# Mutating a minibinder against a Csu type fimbrial protein

The target is a Csu type fimbrial protein from Collimonas, or possibly one domain of it.

Target sequence: MKYTPGYLSNAGVMAFATVAATALAASDKAAVKASVAANCTIVVVGELNFGALDQSSNESTATGSVFYWCTKGTPYTITLDNGENYDAGSAKRQMKQLGGPGLLPYQLSIDKESGIGNGLPVNARAVLSGTIFGHDIRSSVAADYVDNVTVTIEP

Starting binder sequence: SKEFRKEFEEMLKELEKEFGYKIEIDKNFKKYLENMPEEMREKFKIFMKSVLKEVLEEKKEKGEKEGVRLYMPESGGEEPTINIPYSEN

In silico complex, binder last:
């Protein structure tokens, strides 16, 4: 079987897909292939919400969860960025006051940074843990604060 | 397909009824469901049902009142973010 350039403009022959395969397909020995690309997906469920901070406390803690999958056998890493309000001088993540200039330092960690994909439908979860220290609570203006942290999974 | 998204949302409503919590999805999550390859759909639904049952059971044990939201990356931002709020009462 031959291809002509004009026929390819019609896209009618893309079923066998091509390439160095044109020489192989001529022998009718082209393998029928299923291919699986290495894919990972991460889904955020809910928030990491500290709630109302008690200024008499030594610290406040909160947890959040992300759920993910990678194709079976795929090695992956999970990373967190520094958020939207990182202070390079102190090397601390910070939440920013809504509608004002205030900043509130916090710590954030994740319990899982790498692994091997188990494929759907296996339930995989990573837990984020946040901490606000009491001296930072007591130094803050009473207000609402927020940050956003990007969670990345890479195969 | 939009048909799968509706099927998935029906599953969410069943979970809301079972646990008594609201489960919201953002528009990017809806698009993700609509564009999901056919061979992944049933497996993903099983995965998400398992995830949500764990989350909602934990919330119920802790006596938490607020529901959950499902997030996907925005078209301008390719990666999911976790929102970290603090509210003064």
């Amino acid at each position: 079987m031959k291809y002509t350039p004009g026929y390819l403009s019609n896209a009618g022959v893309m079923a066998f897909a091509t390439v160095a395969a044109t020489a192989l397909a001529a022998s009718d020995k082209a393998a029928v292939k299923a291919s699986v690309a290495a894919n990972c997906t991460i889904v955020v469920v809910g928030e990491l919400n500290f709630g109302a901070l008690d200024q008499s406390s030594n610290e406040s803690t909160a947890t959040g969860s992300v759920f993910y999958w990678c194709t079976k056998g795929t090695p992956y890493t999970i990373t967190l960025d520094n958020g939207e309000n990182y202070d390079a001088g102190s090397a601390k993540r910070q939440m920013k006051q809504l509608g004002g200039p205030g900043l509130l330092p916090y710590q954030l960690s994740i319990d899982k940074e790498s692994g091997i994909g188990n494929g759907l439908p296996v339930n995989a979860r990573a837990v984020l843990s946040g901490t606000i220290f009491g001296h930072d609570i007591r130094s803050s203006v009473a207000a609402d604060y927020v940050d956003n942290v990007t969670v990345t999974i890479e195969p | 397909s939009k048909e799968f998204r509706k099927e998935f949302e029906e599953m969410l409503k069943e979970l809301e009824k079972e646990f008594g919590y609201k489960i919201e999805i953002d528009k990017n999550f809806k698009k993700y469901l609509e564009n999901m390859p056919e061979e992944m759909r049933e497996k993903f639904k099983i995965f998400m049902k398992s995830v949500l049952k764990e989350v909602l059971e934990e919330k119920k044990e802790k006596g938490e009142k607020e529901g959950v939201r499902l997030y996907m990356p925005e078209s301008g931002g390719e990666e999911p973010t976790i929102n970290i709020p603090y509210s003064e009462n």

Every structure and outcome here is a model's prediction, and none has been measured.

Design 1. F47I/E88M is made on the starting binder, the first template. Binder Phe47, in helix 3, rests against target Phe67, Tyr68 and Leu120 through Asn123, while loop residue Glu88 touches target Ala142 to Asp144. The variant is less likely to bind, by the model. The pose shifts, and although Met88 finds new partners, Ile47 keeps only target Pro121 and Val122. Isoleucine may be too small for this patch, but either mutation could be responsible.

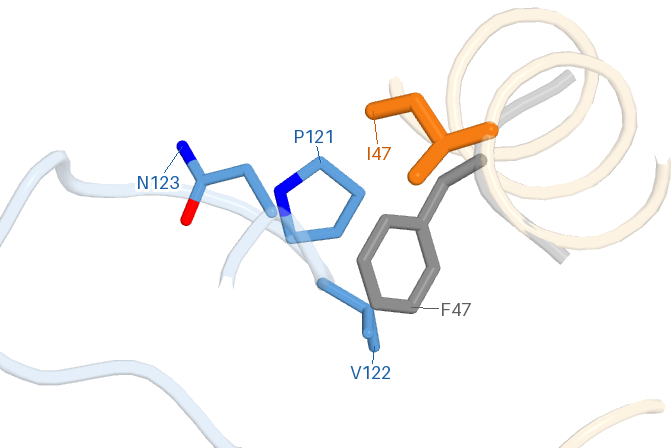
F47I by target Pro121, Val122 and Asn123, with the old binder laid onto the new pose; the old side chain is gray, the new one orange and the target blue. Dashes in these pictures mark polar contacts in a single prediction; the discussion ignores those that don't recur across predictions.

Design 2. E54P replaces a helix 3 glutamate that hydrogen-bonds to target Asn123. Computed binding goes down sharply, and the model cannot place the binder reliably. Proline lacks a backbone NH, so it probably disrupts the helix as well as removing that bond.

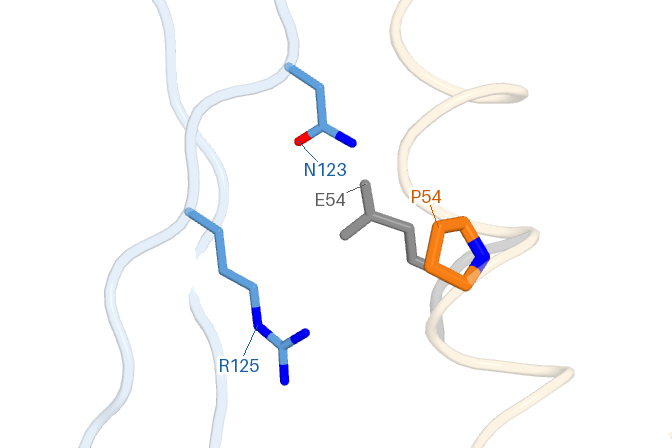
E54P, laid onto the earlier pose, near target Asn123 and Arg125.

Design 3. P85K alters strand 3, where the proline touches target Glu47 and Asn49 and pairs with the backbone of target Phe50. The prediction is about level, so the template stays. Lys85 forms a salt bridge with target Glu47, but the pose shifts and helix 3 loses some packing, perhaps cancelling any gain.

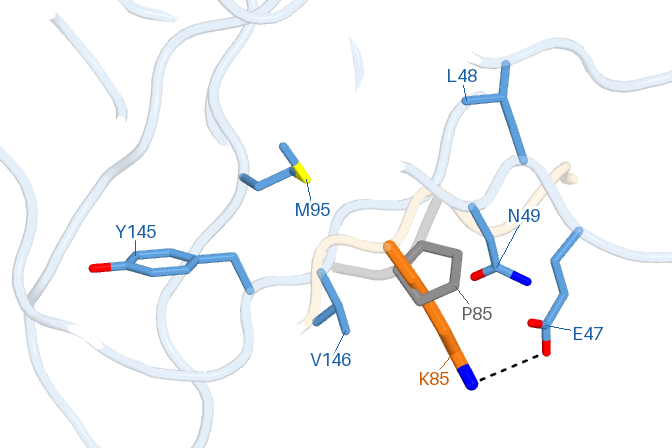
P85K with target Glu47, Leu48, Asn49 and Tyr145.

Design 4. V68I/E79K changes a strand 2 valine resting on target Val45 and a loop glutamate lying against target Thr150 and Thr152. Computed binding hardly moves, and neither mutation is kept. Ile68 only grazes target Val45, while Lys79 retains both threonines, suggesting that side-chain length matters more there than charge.

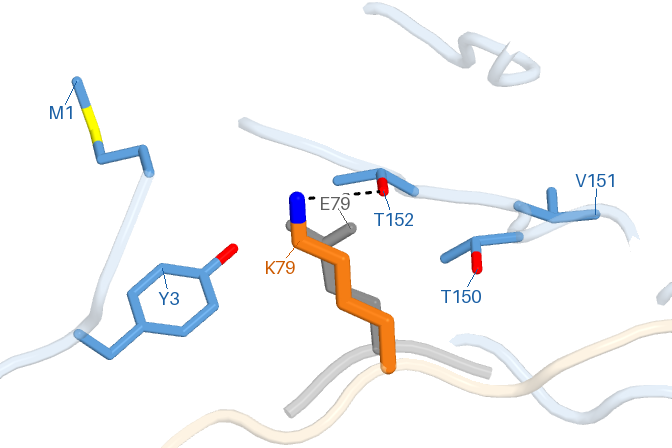
E79K beside target Thr150, Val151 and Thr152.

Design 5. S87N affects a strand 3 serine in faint contact with target Gly51 to Leu53 and Asp144. The predicted effect is neutral, leaving the template unchanged. Asn87 pairs with the backbone of target Gly51, which apparently adds little.

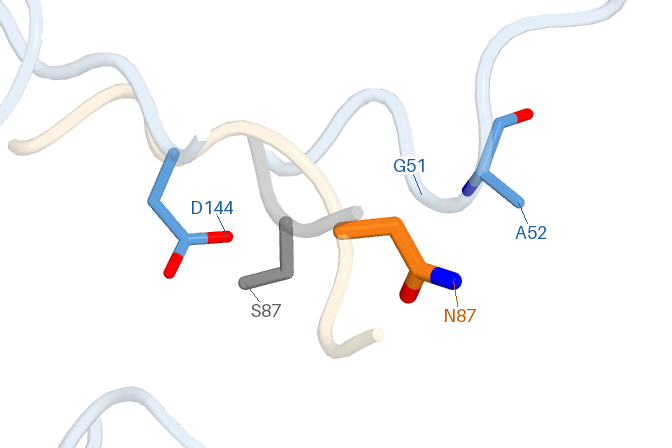
S87N near target Gly51, Ala52 and Asp144.

Design 6. F47Y adds a hydroxyl to the helix 3 ring that sits among target Phe67, Tyr68 and Leu120 through Asn123. This design comes out behind in the prediction. Tyr47 hydrogen-bonds to the backbone of target Ala124 but leaves target Phe67, Tyr68, Leu120 and Pro121. As in design 1, the pose shifts and the helix loses target Trp69. The patch seems to suit a ring that is both large and nonpolar.

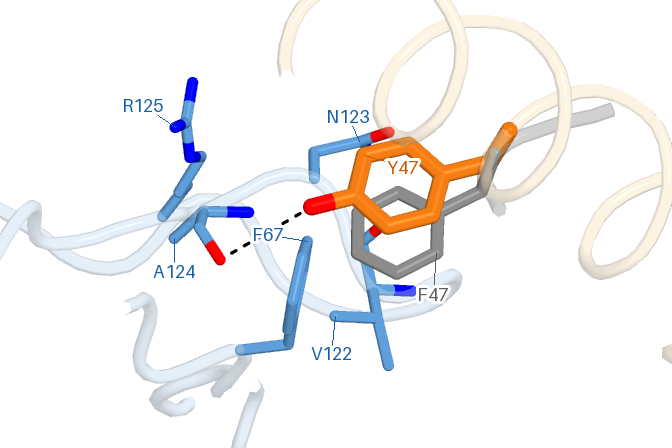
F47Y near target Phe67, Asn123 and Ala124, with the old binder laid onto the new pose.

Design 7. P73K/S87I replaces a loop proline with no lasting target contact and the serine that brushes target Gly51 to Leu53 and Asp144. Computed binding goes up, and this becomes the template. In a shifted pose, Ile87 packs against target Leu53, Lys73 stays free, and binder Met72 reaches target Thr41. Added hydrophobic contact or a freer loop could explain the gain, but the mutations cannot be separated.

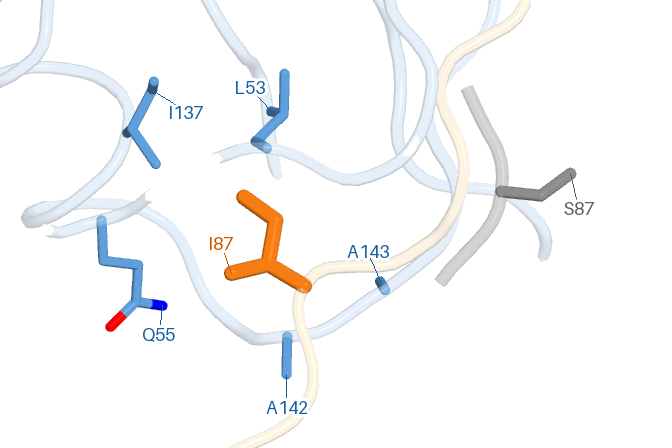
S87I by target Leu53, Gln55 and Ile137, with the old binder laid onto the new pose.

Design 8. I46M/T81I changes a helix 3 isoleucine on target Pro121 and a strand 3 threonine that now just skims target Asn148. The predicted effect is negative. Met46 keeps its partner and Ile81 leans on target Asn148, but the pose shifts and strand 2 loses its backbone bonds to target Val44 and Gly46. That lost pairing is the likely cost, whichever mutation causes it.

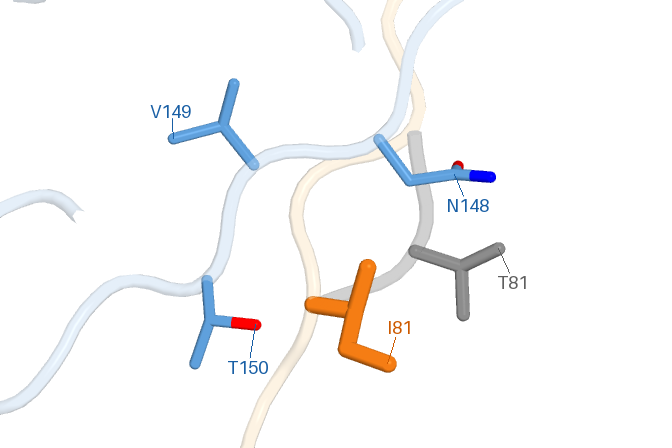
T81I beside target Asn148, Val149 and Thr150, with the old binder laid onto the new pose.

Design 9. K43I/I84Y replaces a helix 3 lysine on target Leu120 and a strand 3 isoleucine that, in this template, lightly touches target Phe50 and Met95. By the model, the variant is far less likely to bind. No dependable pose emerges. Tyrosine may be too bulky for the space under strand 3, though K43I could also contribute.

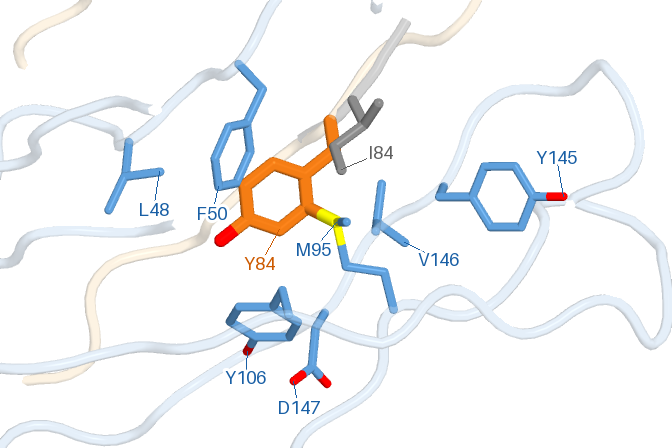
I84Y among target Leu48, Phe50, Met95 and Tyr106.

Design 10. E74G removes a loop side chain that has no stable contact with the target. It comes out ahead in the prediction and is the next template. Gly74 makes no steady contact either, but binder Ile84 and Tyr86 gain packing on target Leu48 and Leu53, respectively. A more flexible loop may let strand 3 settle into place.

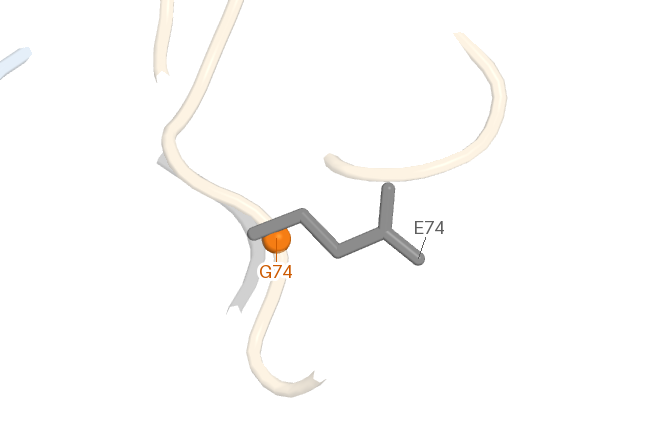
E74G, with no target residue close enough to draw.

Design 11. I46E/P80F changes the isoleucine on target Pro121 and a loop proline that touches target Ile42 and Val44 and pairs with the backbone of target Val151. Computed binding goes down. Glu46 stays on target Pro121, while Phe80 moves to target Leu48, Leu128 and Val149, the area binder Ile82 otherwise occupies. This suggests that the strand slips out of register, although I46E may share the blame.

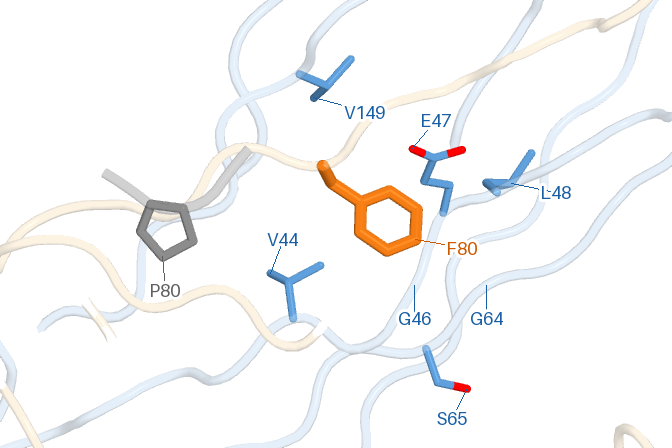
P80F near target Val44, Leu48 and Val149, with the old binder laid onto the new pose.

Design 12. K43D reverses the charge of the helix 3 residue lying against target Leu120. The model rates this design more likely to bind, and it takes over as the template. Asp43 touches both target Leu120 and Pro121, and binder Thr81 and Ile82 gain contact with target Val149. The shorter side chain may let the helix sit closer, but no new salt bridge explains a charge preference.

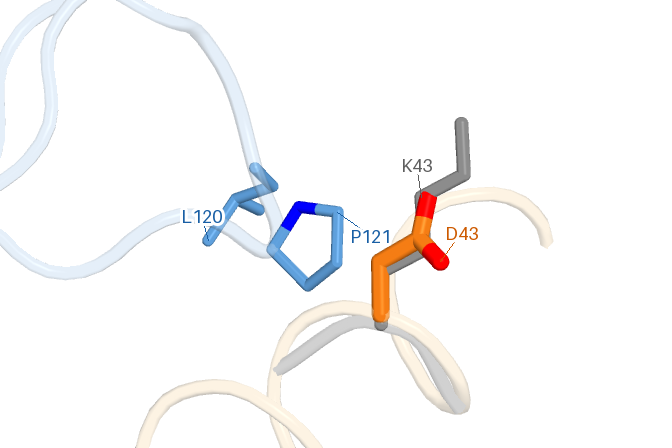
K43D against target Leu120 and Pro121.

Design 13. S50N enlarges a helix 3 serine that hydrogen-bonds to target Asn123. The predicted effect is negative. Asn50 scarcely reaches its former partner, so the bond probably depends on serine's short, well-placed hydroxyl.

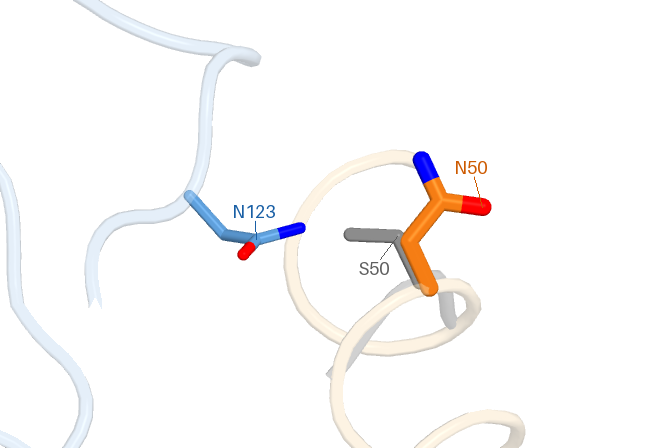
S50N beside target Asn123.

Design 14. E79S shortens the loop glutamate lying along target Thr150 and Thr152. The variant falls behind the template in the prediction. Ser79 hydrogen-bonds to target Thr152 but loses target Thr150. Since lysine keeps both in design 4, reach seems to be what counts.

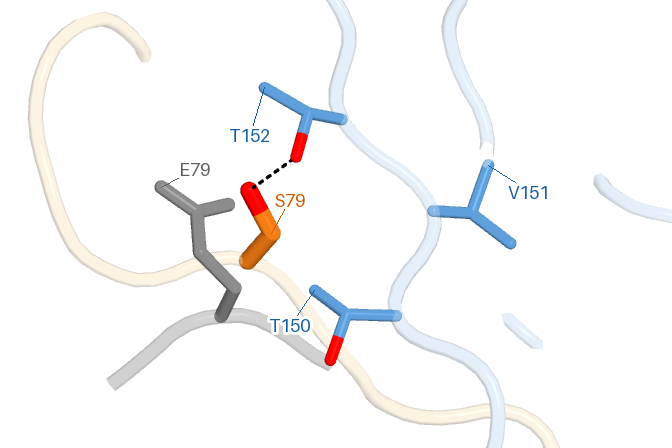
E79S by target Thr150, Val151 and Thr152.

Design 15. I84V trims a strand 3 residue now nestled among target Leu48, Phe50, Tyr106, Leu108 and Val149. Computed binding drops. Val84 keeps its backbone bond to target Asp147 and touches target Met95, but of those former packing partners only Tyr106 remains. Valine probably underfills this hydrophobic pocket.

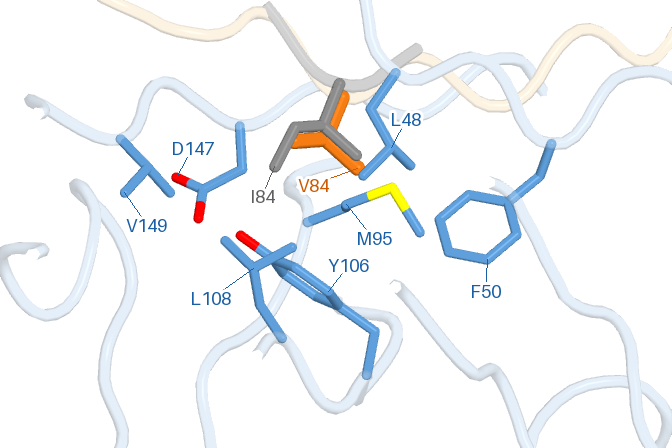
I84V among target Leu48, Phe50, Tyr106, Leu108 and Val149.

Design 16. P85E puts an acid in place of the proline that touches target Glu47 and Asn49 and pairs with target Phe50. The model finds it about as likely to bind, and the template stands. The binder adopts a different pose, with Glu85 near the like charge of target Glu47. The contacts do not explain why this costs so little.

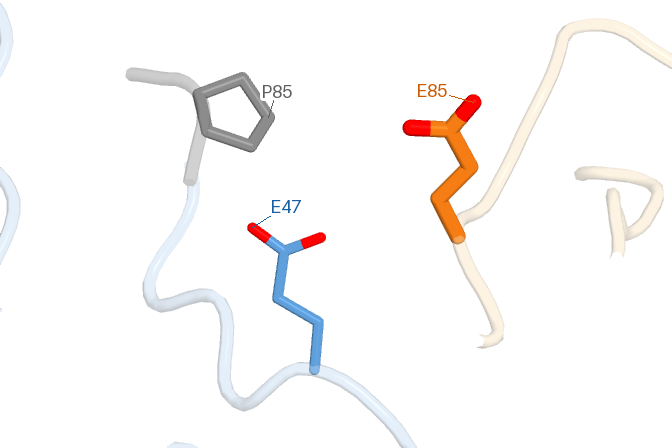
P85E near target Glu47, with the old binder laid onto the new pose.

Design 17. E58R/E88A replaces a helix 3 glutamate salt-bridged to target Arg125 and the loop glutamate on target Ala142 to Asp144. The predicted effect is strongly negative. Arg58 now faces another positive charge, and Ala88 loses the backbone bond to target Asp144. Repulsion and lost packing are both plausible causes, and neither is tested alone.

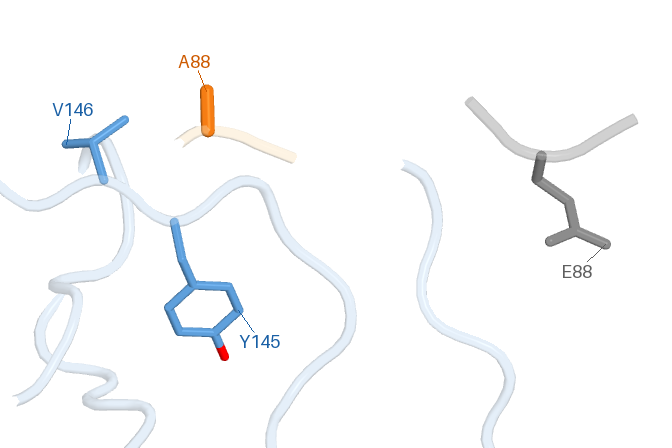
E88A near target Tyr145 and Val146, with the old binder laid onto the new pose.

The best overall is design 12, carrying K43D/P73K/E74G/S87I. It comes out far ahead of the starting binder in the prediction, with a confidently modelled interface.

Final binder sequence: SKEFRKEFEEMLKELEKEFGYKIEIDKNFKKYLENMPEEMREDFKIFMKSVLKEVLEEKKEKGEKEGVRLYMKGSGGEEPTINIPYIEN

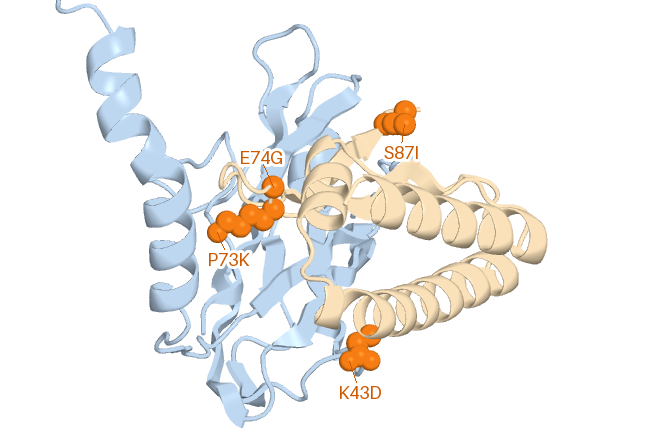
The final complex, with the target pale blue, the binder pale orange and the mutated side chains as orange spheres.

For this target, the predictions favor keeping the binder's strands paired and in register: strand 2 with target Val44 and Gly46, and strand 3 between the target segments around Leu48 and Val149. Binder Ile82, Ile84 and Tyr86 supply the hydrophobic packing. Position 84 prefers isoleucine to valine, and bulky aromatics at 80 or 84 appear only in designs that lose ground. Position 79 seems to need a long side chain, while 85 tolerates either charge. Gly74 helps in the connecting loop, and Lys73 and Ile87 are supported only as a pair.

On helix 3, the predictions favor phenylalanine at 47 against target Phe67 and Leu120, aspartate over lysine at 43, and serine at 50 for target Asn123. Glu54 and Glu58 complement target Arg125, so proline at 54 and, less certainly, a positive charge at 58 are best avoided. A new hydrogen bond or salt bridge bought at the expense of existing packing brings no predicted gain.